# Designing a minibinder against a nuclear transport factor 2 family protein from Phenylobacterium sp.

Target sequence: MTIETDLLALEDQFWTGGPEAYIAHADASCLVVFAGMAAVMDRDAIAKTAEKGRWKDVRLTPTGFLQLAPSVAVVAYDAEATRKDGAAHKARVSSTYVKRDDGWKLAAHQQTEIAAEET

Starting binder: SIEDVFELFSDLLKKAKNQVKTREEMIKAMESLKKFALDFGRNNAGYTEKELKELEKMFNELSAEFLKEFEKEH

All structures and outcomes here were computed, not measured, and real binding may differ.

## Trial 1: F to L at position 36, F to H at position 40

These edits left the binder's predicted stickiness about the same. In its second helix, F36 had covered target V32, F34, M37, A38, A39 and M41, whereas L36 reached only M37. Binder H40 lost target F34 and I46 but hydrogen-bonded to T49, perhaps compensating. The starting design remained the parent, the best so far.

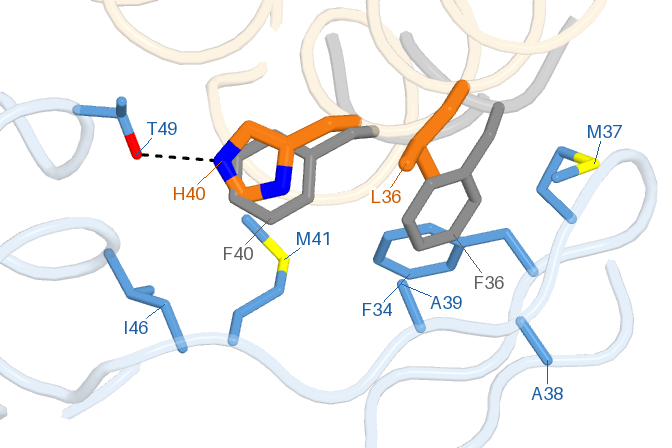
F to H at position 40 and F to L at position 36 (old side chains gray, new orange), with target residues including M37 and T49 in blue. Dashes in these pictures mark polar contacts in a single prediction; the text counts only contacts that most of the models share.

## Trial 2: S to W at position 32, N to W at position 44

Following these second-helix edits, the target was expected to be bound worse than by the parent. Binder W32 rested against target M37. Binder W44 traded a hydrogen bond to target Y22 for packing around Y22, F34 and I46, where tryptophan may have been too bulky.

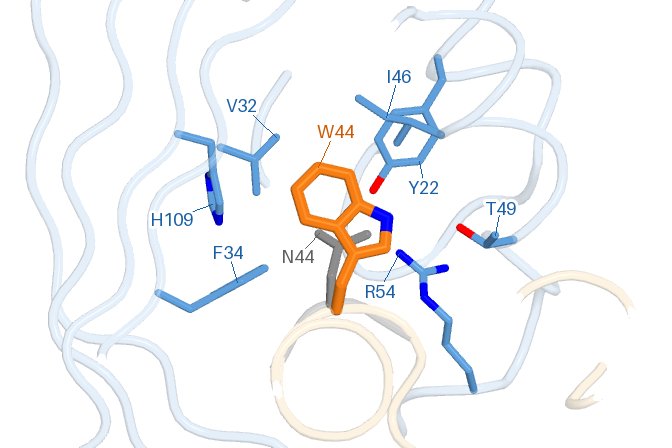
N to W at position 44, with target Y22, F34 and I46.

## Trial 3: R to S at position 42, N to Q at position 43

This pair improved predicted binding and became the parent. Late in the second helix, binder R42 had formed a salt bridge with target E113 but sat near the positive R83. Serine gave up that bridge and hydrogen-bonded to R83, plausibly relieving repulsion. The longer binder Q43 added packing against target Q111 and E113.

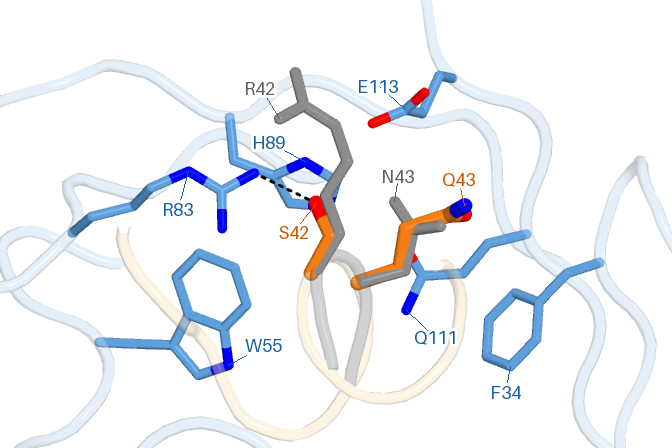
N to Q at position 43 and R to S at position 42, with target R83, Q111 and E113.

## Trial 4: L to M at position 8, Q to N at position 43

The modelled binder was about as potent as the parent, which stayed. Its first-helix M8 reached target A45 as well as M41, while its N43 lost packing against target H89, Q111 and E113. This hinted that serine had mattered more in trial 3.

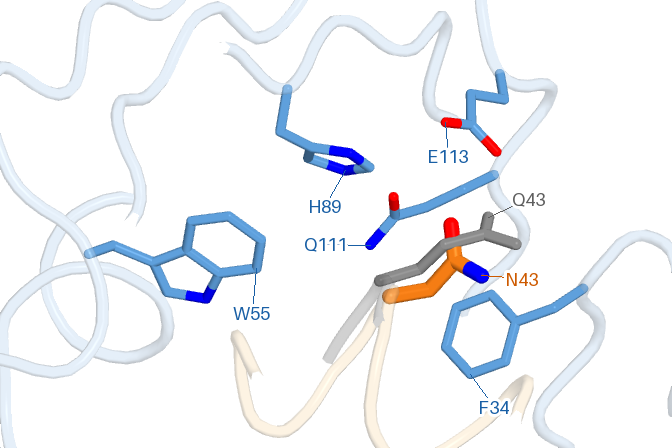
Q to N at position 43, with target H89, Q111 and E113.

## Trial 5: V to N at position 5, Y to W at position 47

These edits made the binder less sticky in the prediction. Its first-helix N5 still touched target T49, and its loop residue W47 kept the backbone hydrogen bond to target R83. The contacts did not explain the decline.

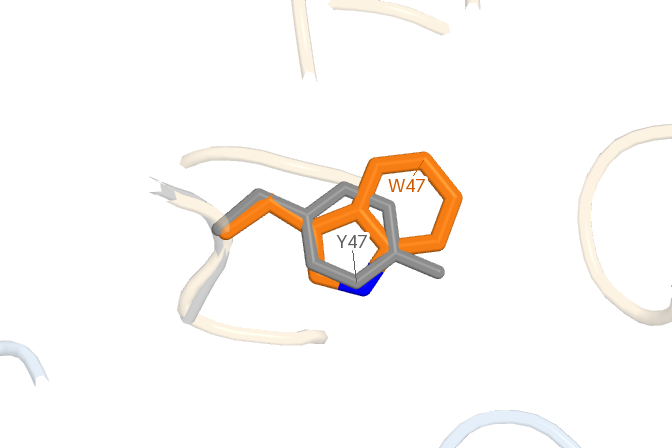
Y to W at position 47, with no target residue close enough to draw.

## Trial 6: D to S at position 39, F to Y at position 40

The target was expected to be bound about as well as by the parent, which was kept. Binder position 39 moved its hydrogen bond from the backbone of target G36 to that of A35. Binder Y40 preserved the ring's packing and added a hydrogen bond to target T49.

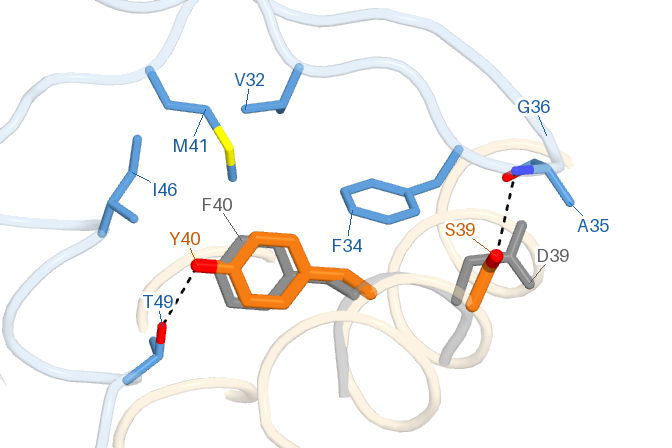
F to Y at position 40 and D to S at position 39, with target A35 and T49.

## Trial 7: Q to M at position 43, N to Q at position 44

These edits made little difference to predicted binding and were dropped. Binder M43 reproduced glutamine's contacts, suggesting that the amide was dispensable. Binder Q44 kept hydrogen bonds to target Y22 and R54 but lost the one to W55.

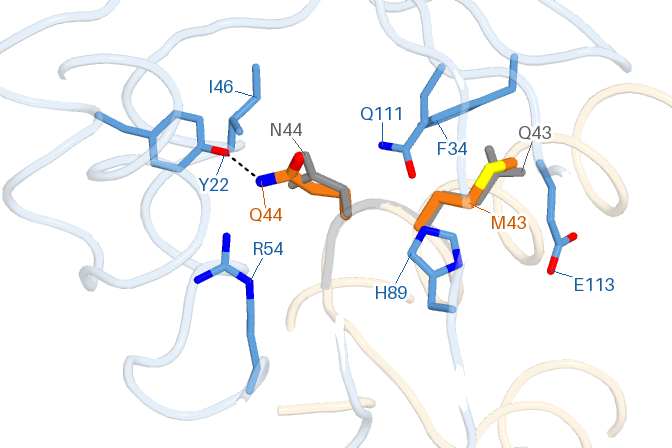
Q to M at position 43 and N to Q at position 44, with target Y22 and Q111.

## Trial 8: F to I at position 36, N to Q at position 44

Computed potency was essentially unchanged, and the parent stayed. Binder I36, like leucine earlier, touched only target M37, while binder Q44 added packing against target F34. Position 36 apparently tolerated smaller hydrophobic side chains.

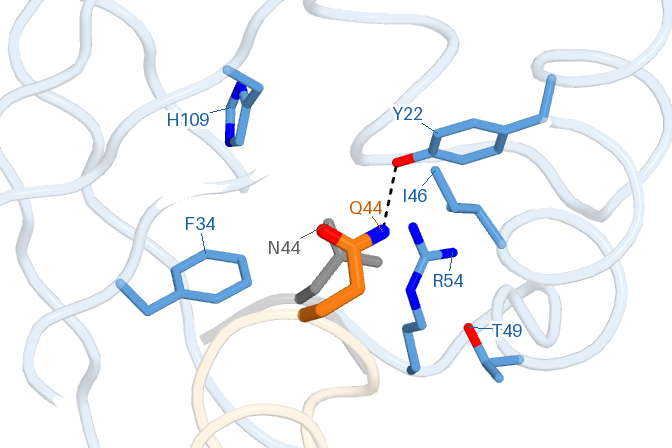
N to Q at position 44, with target Y22, F34 and R54.

## Trial 9: Q to G at position 43, T to D at position 48

The binder was predicted to be about as sticky as before, and neither edit was kept. Its G43 lost all side-chain packing but retained the backbone hydrogen bond to target Q111, possibly the more important contact. In the binder's loop, D48 placed a like charge beside target D85.

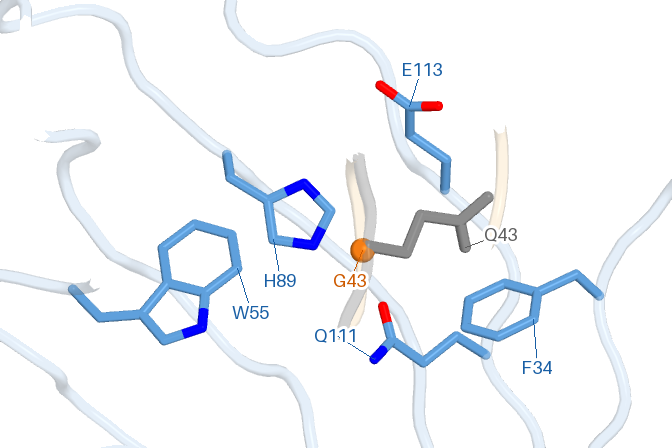
Q to G at position 43, with target F34, H89 and Q111.

## Trial 10: Y to Q at position 47, T to K at position 48

After these loop edits, the target was expected to be held less well than by the parent. Binder Q47 kept its backbone bond to target R83. Binder K48 lay against target K84 and D85, and the salt bridge from binder E51 to K84 disappeared. The added positive charge may have disturbed that pairing.

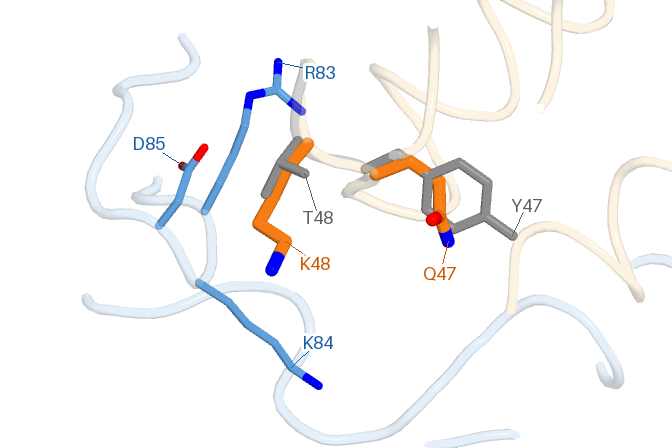
T to K at position 48 and Y to Q at position 47, with target R83, K84 and D85.

## Trial 11: L to I at position 33, F to Q at position 40

This pair greatly impaired predicted binding. Binder I33 only grazed target M37, and binder L8 and F9 lost target M41. Binder Q40 hydrogen-bonded to target T49 but put a polar amide against the greasy F34 and M41. Since histidine and tyrosine had been tolerated, losing the ring was a plausible cause.

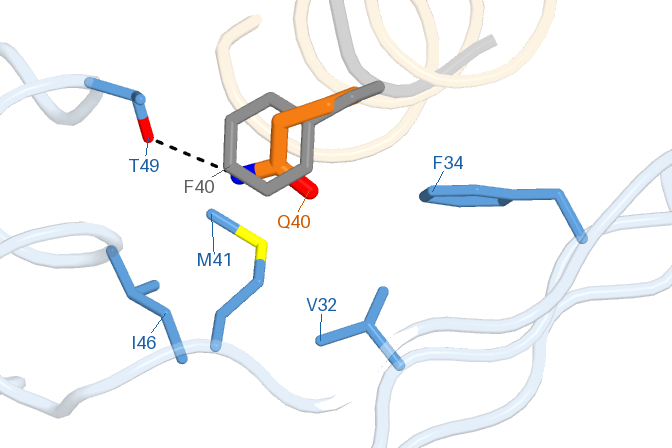
F to Q at position 40, with target F34, M41 and T49.

## Trial 12: V to H at position 5, S to H at position 42

These edits rendered the modelled binder less potent. Its H5 nearly lost target T49, against which valine had rested. Its H42 hydrogen-bonded to target R83 and E113, so richer contacts at one position did not guarantee a better design.

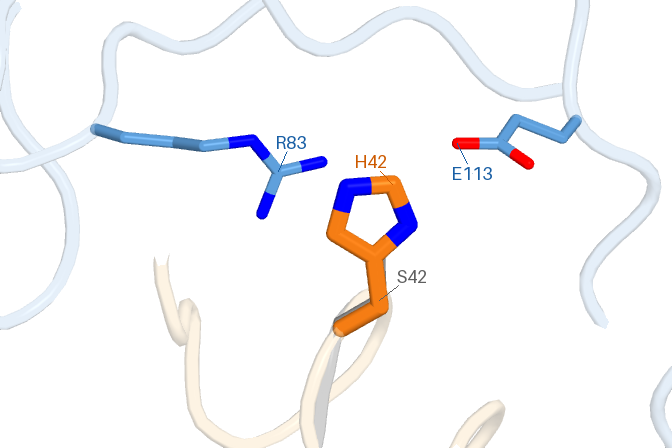
S to H at position 42, with target R83 and E113.

## Trial 13: F to V at position 9, G to L at position 46

The binder was predicted to be far less sticky, and it could not be placed reliably on the target. In the parent, binder F9 had touched target M41, and the loop's G46 had skimmed target R54, W55 and R83. Lost packing or a crowded loop could have been responsible.

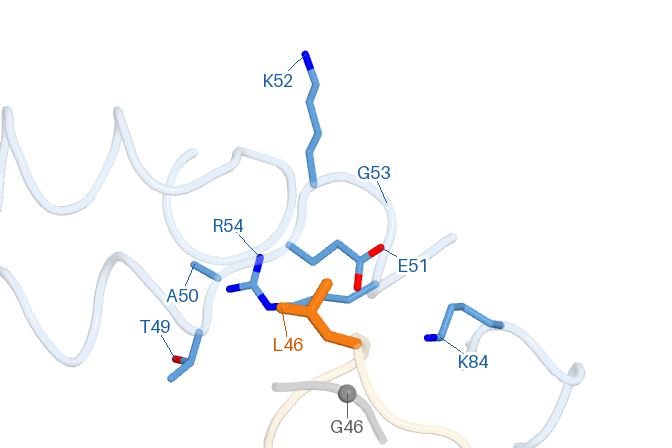
G to L at position 46, laid onto the parent's pose, with target G53 and R54.

## Trial 14: D to K at position 39, N to V at position 44

Following these edits, the target was expected to be bound better, and both were carried forward. Binder K39 exchanged a hydrogen bond to target G36 for a salt bridge with E113 and contact with M37. Binder V44 lost the bond to target Y22 but met F34 and kept its backbone bonds. Complementary charge and compact hydrophobic packing may both have helped.

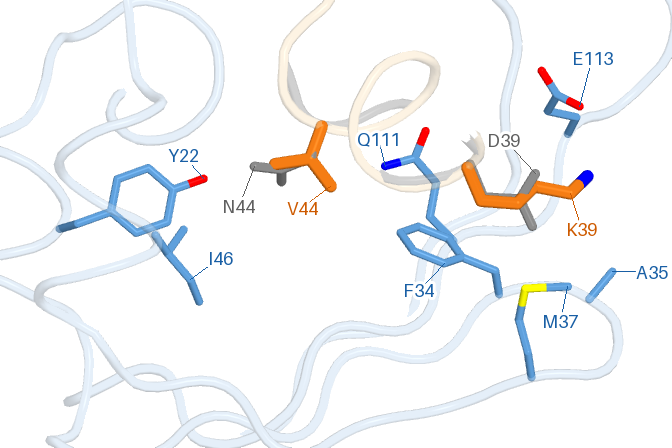
N to V at position 44 and D to K at position 39, with target F34 and E113.

## Trial 15: L to V at position 8, Y to E at position 47

This pair strengthened predicted binding and became the parent. Binder position 8 shifted from target M41 and A45 to A45 and K48. Binder E47 kept the backbone bond to target R83. Its negative charge may have suited that basic neighbourhood, although it formed no salt bridge.

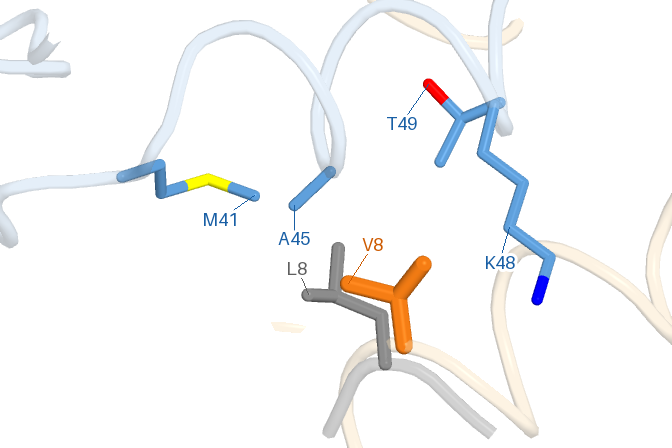
L to V at position 8, with target M41, A45 and K48.

## Trial 16: F to Y at position 36, E to P at position 51

These edits rendered the binder far less potent in the prediction. Its Y36 hydrogen-bonded to the backbone of target A38 but left V32, F34 and M41. In its third helix, P51 lost the salt bridge with target K84 and, lacking a backbone NH, may have disturbed the helix. Either edit could have been costly.

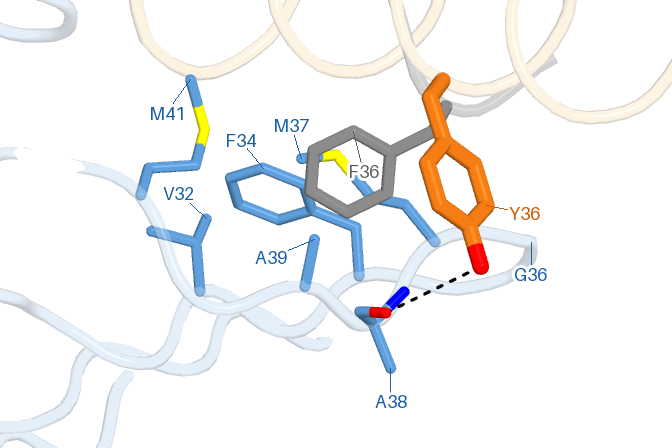
F to Y at position 36, with target F34, A38 and M41.

## Trial 17: V to L at position 8, G to A at position 46

The modelled binder became much less sticky. Its L8 returned to target M41, and its A46 pressed against target R54 and W55. Both replacements of this glycine accompanied large losses, suggesting that the loop needed its small size or backbone freedom, though neither was tested alone.

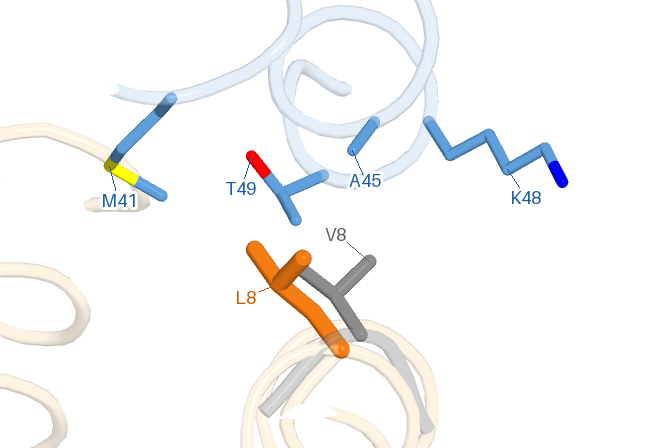
V to L at position 8, with target M41, A45 and K48.

## Trial 18: A to M at position 37, A to Q at position 45

After these second-helix edits, the target was expected to be bound about as well as by the parent, which stayed. Binder M37 made no lasting contact. Binder Q45 added hydrogen bonds to target T49 and R54, perhaps merely replacing bonds to water.

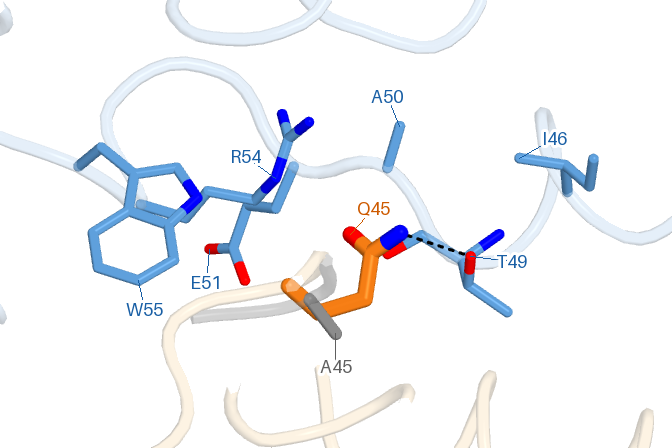
A to Q at position 45, with target T49 and R54.

## The final design

The best design came from trial 15 and was predicted to bind far better than the start. It carried V8, K39, S42, Q43, V44 and E47.

Final binder: SIEDVFEVFSDLLKKAKNQVKTREEMIKAMESLKKFALKFGSQVAGETEKELKELEKMFNELSAEFLKEFEKEH

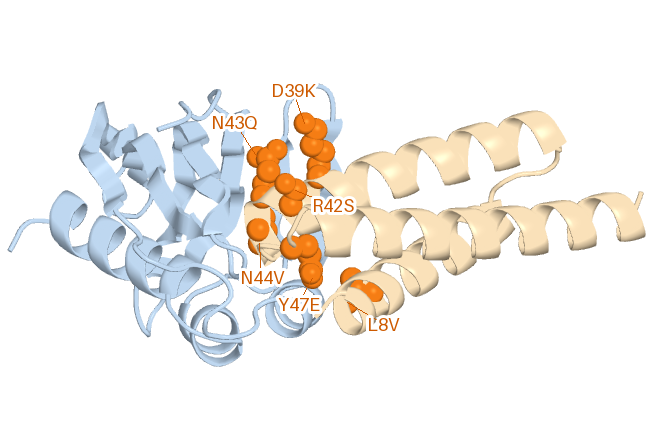
The final complex, with the target pale blue, the binder pale orange and the changed side chains as orange spheres.

## What this target wants from a binder

The predictions favored hydrophobic cover for target F34, M37 and M41: a nonpolar side chain at binder position 36, an aromatic ring at 40 and a compact valine at 44. Binder V5, V8 and F9 extended that cover from target M41 to T49.

Around this core, they favored binder K39 and E51 opposite target E113 and K84, a small hydrogen-bonding serine at 42, and glutamate at 47. Binder positions 42, 43, 44 and 47 supplied backbone hydrogen bonds, with 43 accepting varied side chains.

Because edits came in pairs, individual preferences remained inferences. The predictions argued against replacing binder G46 or V5, and against glutamine at 40, tryptophan at 44, lysine at 48, and tyrosine at 36 combined with proline at 51.